Interviewer: We start with a minibinder against a HIT domain-containing protein from Pyrobaculum.

The target sequence: MIVEVDIPPRPFNGGHIIFRVDKPIFDLEFTELAELKKRIDMAIMIEKKKLKPEGFNIHITDTEIHIIPRWCGDINVAFFGGVKVIPLSIDDIRDMIVKELQFS

The starting design: GITFEVLDEEFKDVTVQAVVDENLKLKEISIFNYNGPSIFVLPRESPVPGRKVYDLVDLEEDDDEKERVLFRIYVD

Modelled complex:
Amino acid sequence: MIVEVDIPPRPFNGGHIIFRVDKPIFDLEFTELAELKKRIDMAIMIEKKKLKPEGFNIHITDTEIHIIPRWCGDINVAFFGGVKVIPLSIDDIRDMIVKELQFS
Amino acid sequence: GITFEVLDEEFKDVTVQAVVDENLKLKEISIFNYNGPSIFVLPRESPVPGRKVYDLVDLEEDDDEKERVLFRIYVD
Repeated sequence: MIVEVDIPPRPFNGGHIIFRVDKPIFDLEFTELAELKKRIDMAIMIEKKKLKPEGFNIHITDTEIHIIPRWCGDINVAFFGGVKVIPLSIDDIRDMIVKELQFS
Repeated sequence: GITFEVLDEEFKDVTVQAVVDENLKLKEISIFNYNGPSIFVLPRESPVPGRKVYDLVDLEEDDDEKERVLFRIYVD
């Protein structure tokens, strides 16, 4: 099992980190989970020390674990579930608008 | 449907969202406003046909082999 730590291309905030795993996270065995837990707990400890968040939002998929520190008064995204990214790129939006104007 | 059960006080004010596929396999989970140790998702056996159960657990590394079950997800 390979675990990489990274920053997402569009982070939610300055403390947003990703653990990327090369096998399905929901299928990990106990020894693999214990290894992953050590790395995540260390990262959480570092973020608590340096950034002093009041809590975390955690998002888990088959390949990634997102750790997002939160502070009182920041934007609450509980009901968006980590899907609060813009669904379309600037290029996608431009293509849609340009095509609509050309055919009208 | 998806239903939830809070099994530990650390989760009483925590919001959880889950995404499952057509086979009721868990694909994503989002946990909001949590301030405890790292947690993991473990599948559990269910005696009810067509129901799947997933536990959110804290894995203690001491020699007790303790799993502390924080939250349970029922899928049917």

How does it sit?

Designer: Every structure and outcome here is computed, not measured. The binder's third strand pairs with a target strand, with backbone hydrogen bonds from binder I29, I31, N33 and Y34 to target I60, I58 and F56. Alongside, binder L26, F40, V41 and L59 cover a helical surface that includes target F26, F30, L33, L36 and I40. Binder S38 hydrogen-bonds to target K37 and D41, and binder K25, K27 and D58 form salt bridges with target D27, D62 and K37, respectively. We call the best design so far the template, and each new design builds on it.

Interviewer: Is the F32E design a stronger or weaker binder than the template?

Designer: Weaker, by prediction. Both side chains rest against target N57 from the pairing strand, but binder K27 loses its salt bridge and binder I29 stops packing on target I60. A charged side chain may cover this spot less well than a broad ring.

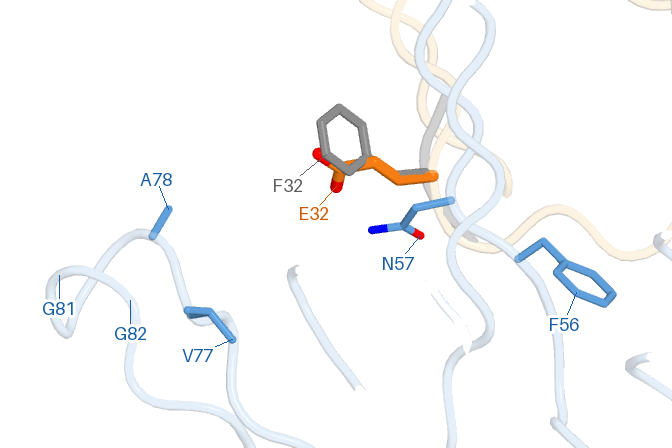
F32E near target F56 and N57, with the old side chain in gray, the new one in orange and target residues in blue. These views use one predicted model apiece and draw its polar contacts as dashes; some don't hold up in repeat predictions, and the text doesn't count them.

Interviewer: Does L26F damage binding?

Designer: It does, badly: the prediction no longer places the binder with confidence. The leucine sits in a loop against the target's F26. Phenylalanine is also hydrophobic, so its size or rigid shape is the likely problem.

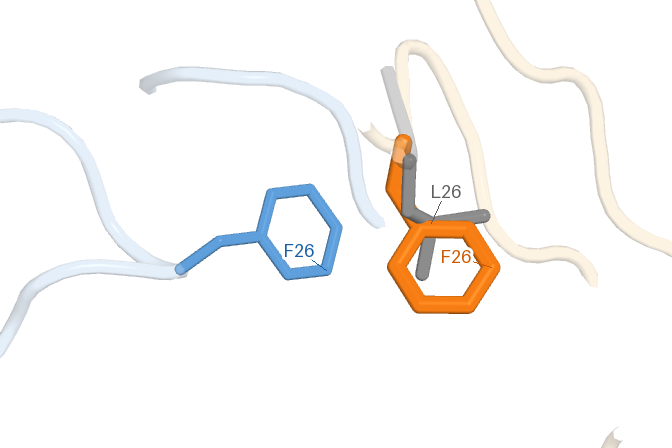
Binder change L26F beside the target's F26.

Interviewer: Would L59K strengthen the grip?

Designer: No, the modelled grip weakens. The leucine, on the fifth strand, packs against target F30, L33 and K37, while lysine keeps only F30. It probably covers the patch poorly, and it brings a positive charge near the target's own lysine.

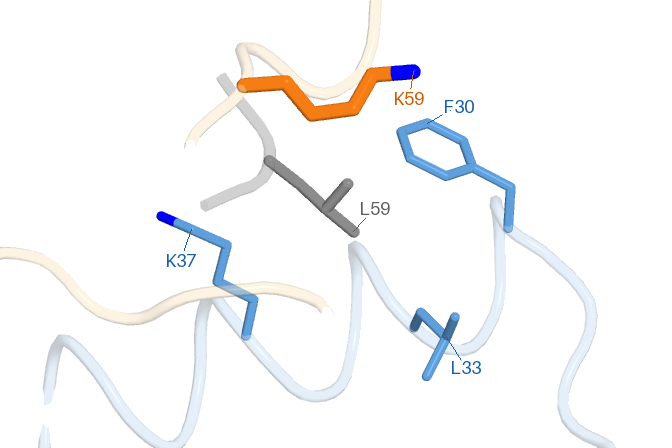
L59K with target F30, L33 and K37.

Interviewer: With Q17F, E28H and I29R together, does binding drop?

Designer: Yes, it is predicted to drop sharply, with no reliable bound arrangement. In the template, binder Q17 has no stable contact, E28 lies against target H59 and T61, and I29 packs on target F26 and I60. Arginine in that hydrophobic spot is a plausible cause, but the three changes can't be separated.

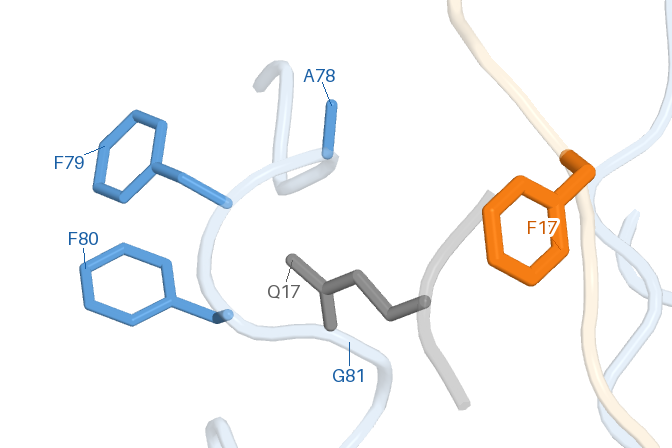
Q17F near target A78, F79, F80 and G81, with the variant laid onto the earlier design's pose.

Interviewer: Can I29V be regarded as beneficial?

Designer: Yes, the prediction improves, and this becomes the template. Valine keeps the backbone hydrogen bond to target I60 and the contact with target F26, though it no longer packs on I60. Elsewhere, binder D64 reaches target F30 and binder K27 loses its salt bridge. Valine suits strands, and being slightly smaller may let the binder settle better.

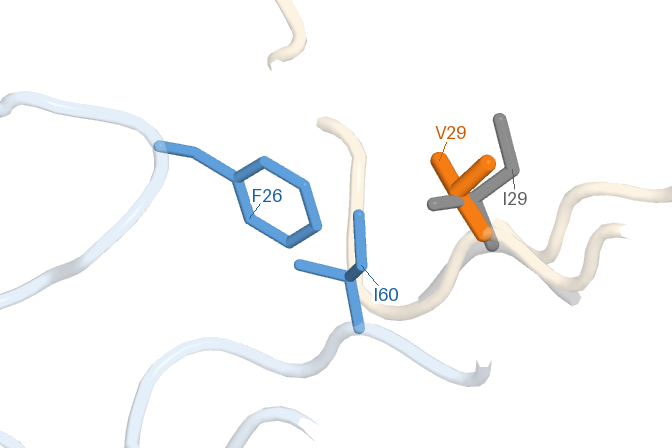
I29V with target F26 and I60.

Interviewer: How would a design carrying S30T, Y34L and L59D fare?

Designer: Likely far worse than the template. Binder T30 keeps the hydrogen bond to target H59, and binder L34 keeps the tyrosine's contacts with target F56 and I58. Aspartate at 59, however, gives up target F30 and L33 and touches only K37. That echoes L59K and suggests charge is unwelcome here, although the other changes may contribute.

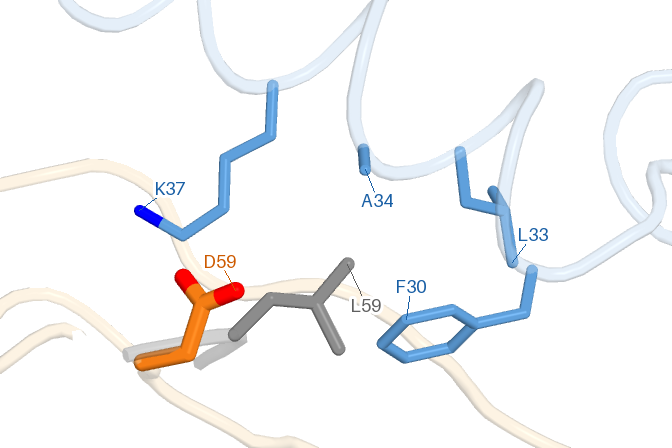
L59D with target F30, L33, A34 and K37.

Interviewer: Does D58L make a stronger or weaker binder?

Designer: Neither. It is predicted to be about on par, so the template stays. The fifth-strand aspartate's salt bridge to target K37 disappears, and leucine finds no lasting partner. The bridge may be worth little, as is common where water competes for the charges.

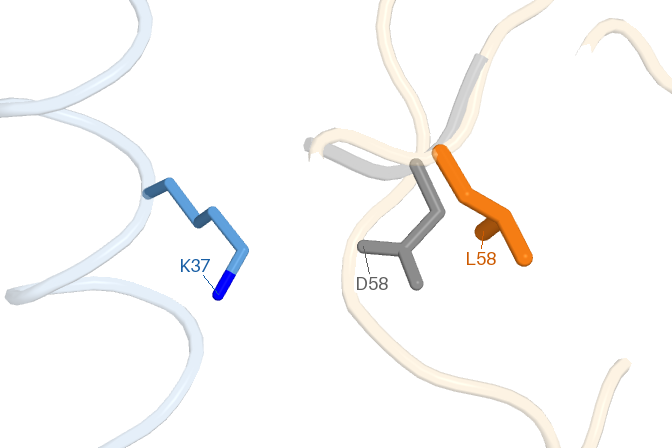
D58L beside target K37.

Interviewer: Does E65G harm binding?

Designer: It does; predicted binding suffers. This loop glutamate only grazes target F30, but with glycine both that touch and neighboring binder D64's contact with F30 vanish. Glycine may make the loop too flexible to stay in place.

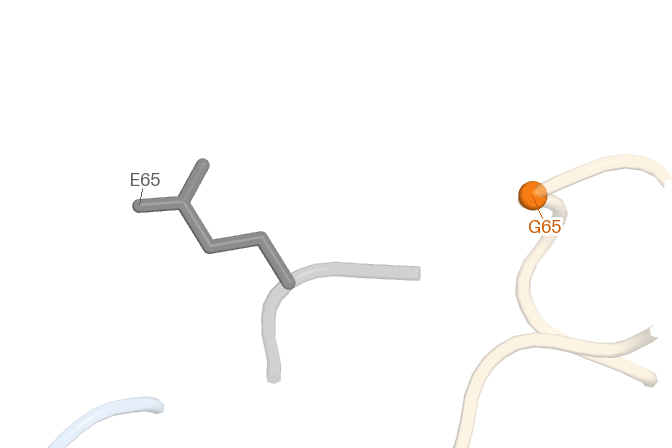
E65G, with the old binder laid onto the new pose and no target residue close enough to draw.

Interviewer: Would D64E tighten the hold?

Designer: No, computed binding stays roughly where it was, and we keep the aspartate. Both residues lie against target F30 with the same charge, so the extra carbon seems to add little.

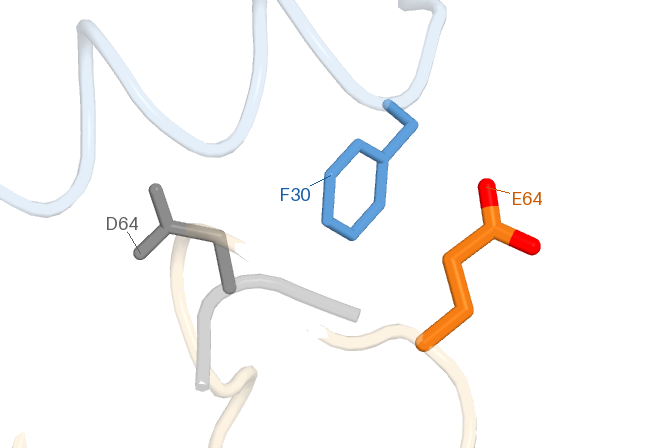
D64E beside target F30, with the old binder laid onto the new pose.

Interviewer: Does binding fall with I31K?

Designer: Yes, steeply in the prediction, which finds no dependable pose. The isoleucine is central to the pairing strand, both hydrogen-bonding to target I58 through its backbone and packing against it. Lysine would probably bury a charge there and unsettle the pairing.

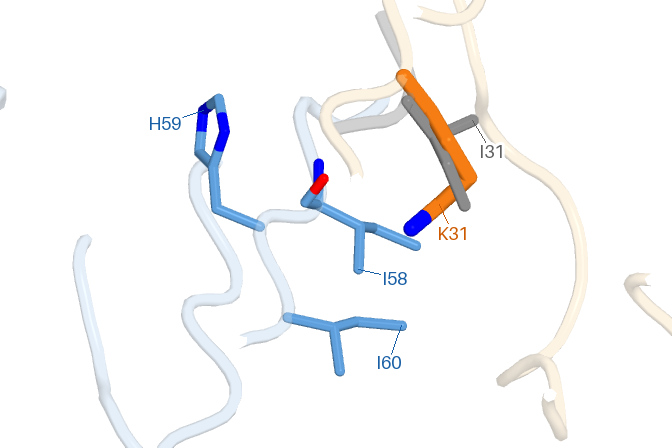
I31K near target I58, H59 and I60, with the variant laid onto the earlier design's pose.

Interviewer: Is the combination of V29L, D58L and E65G helpful?

Designer: No, it is predicted to be very detrimental. Binder L29 keeps the valine's contacts and adds packing on target I60, while positions 58 and 65 lose touch with the target. Alone, D58L is neutral and E65G unfavorable. Leucine may add strain at 29, but no design tests it alone.

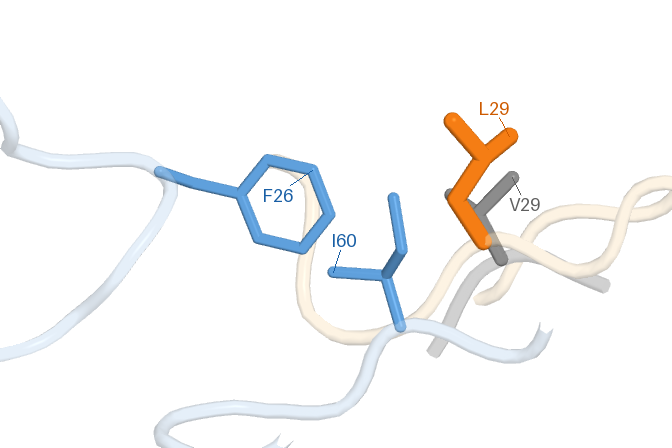
V29L with target F26 and I60.

Interviewer: Were the binder to carry S38A, how would it fare?

Designer: Likely better, and it becomes the template. In this loop, alanine gives up the serine's side-chain hydrogen bond to target D41 but keeps the backbone one. It still packs on target I40 and now also on K37. A small nonpolar group seems to fit against this helix better than a hydroxyl.

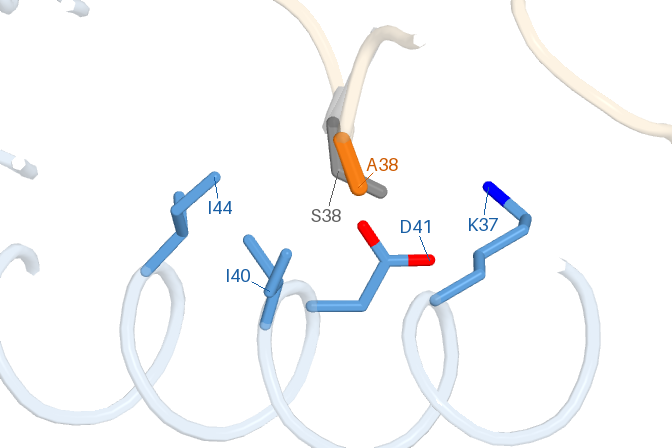
S38A with target K37, I40, D41 and I44.

Interviewer: Is D58Q stronger or weaker than that template?

Designer: Neither, as modelled, so aspartate stays. Glutamine loses the salt bridge to target K37 and makes no steady contact in its place. As with leucine, the bridge appears dispensable.

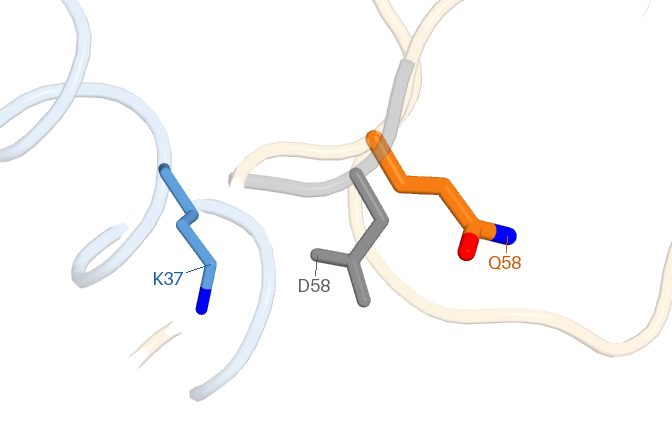
D58Q beside target K37.

Interviewer: Does S30D hurt binding?

Designer: It doesn't; predicted binding is stable, though the change isn't carried forward. Aspartate hydrogen-bonds to target H59 just as serine does, so either small polar residue seems able to serve on this side of the strand.

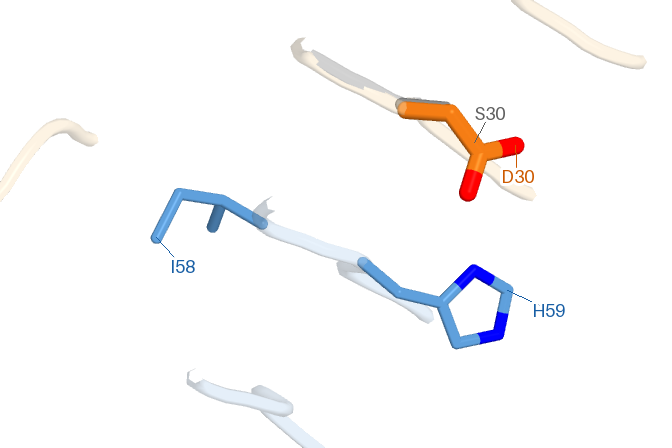
S30D with target I58 and H59.

Interviewer: Would D63L improve the grip?

Designer: No, the prediction hardly moves, and the template is unchanged. Neither residue at this loop position holds a contact with the target, so the added hydrophobic surface has no evident partner.

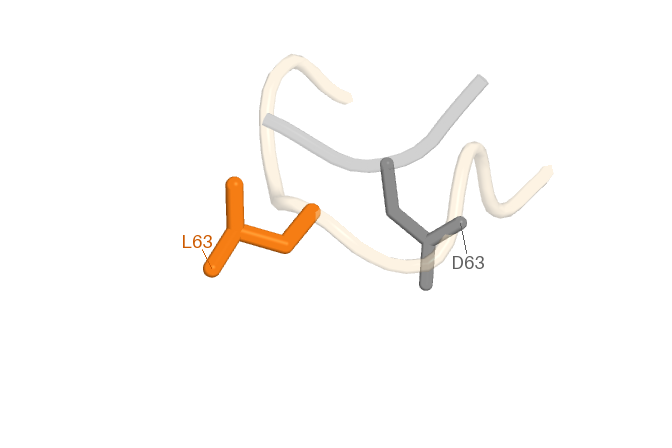
D63L, with no target residue close enough to draw.

Interviewer: With L26I, E28S and E67V together, does binding drop?

Designer: No, predicted binding climbs, and we keep all three. Binder I26 packs on target F26 as leucine did. Binder S28 trades the glutamate's packing on target T61 for light touches around it, and position 67, on the sixth strand, still only brushes target F30. Binder L59 gains target A34, while binder Y34 stops packing on target I58. These small shifts don't clearly explain the gain, and no single change can take the credit.

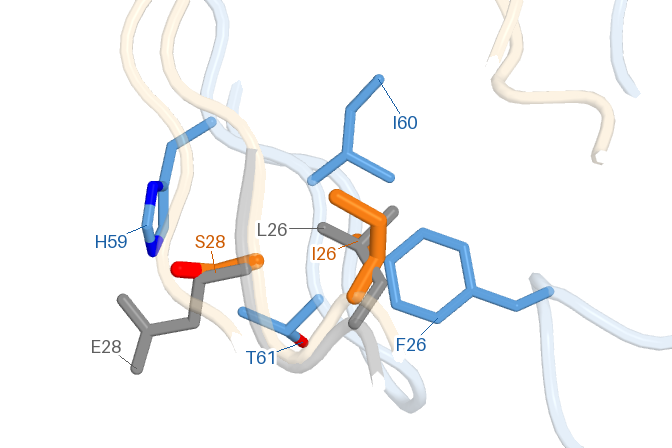
E28S and L26I with target F26, H59, I60 and T61.

Interviewer: Which design is best overall?

Designer: That one, carrying L26I, E28S, I29V, S38A and E67V. It is predicted to bind far better than the start, with a confidently modelled interface.

Its sequence: GITFEVLDEEFKDVTVQAVVDENLKIKSVSIFNYNGPAIFVLPRESPVPGRKVYDLVDLEEDDDEKVRVLFRIYVD

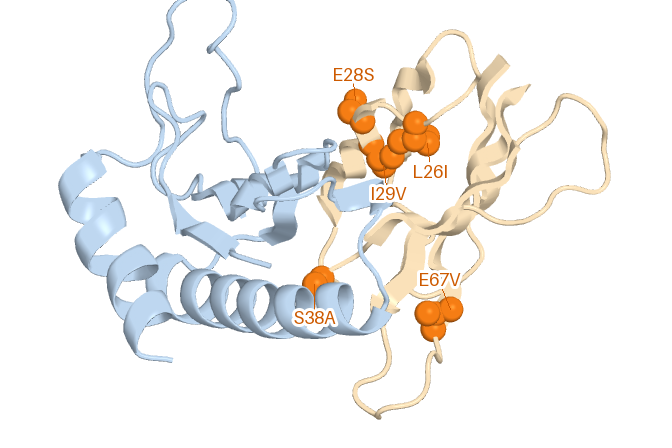
The final complex, with the target in pale blue, the binder in pale orange and side chains that differ from the start as orange spheres.

Interviewer: So what does this target want from a binder?

Designer: The predictions favor a strand, binder positions 29 to 34, paired with target F56 to I60, with hydrophobic cover for the adjacent helical surface. Along that strand they favor valine at 29, isoleucine at 31, phenylalanine at 32 and a small hydrogen-bonding residue at 30 for target H59.

Against the helical surface, they favor leucine or isoleucine at binder position 26, alanine at 38 and leucine at 59. Binder F40 and V41 also pack there in the best design, although no change tests them. The salt bridge from position 58 looks optional, and leucine at 63 brings no benefit.

The changes to avoid are a bulky ring at 26, lysine at 31, glutamate at 32, glycine at 65, and lysine or probably any charge at 59. Overall, the predictions favor compact, well-fitted nonpolar side chains around an intact strand pairing.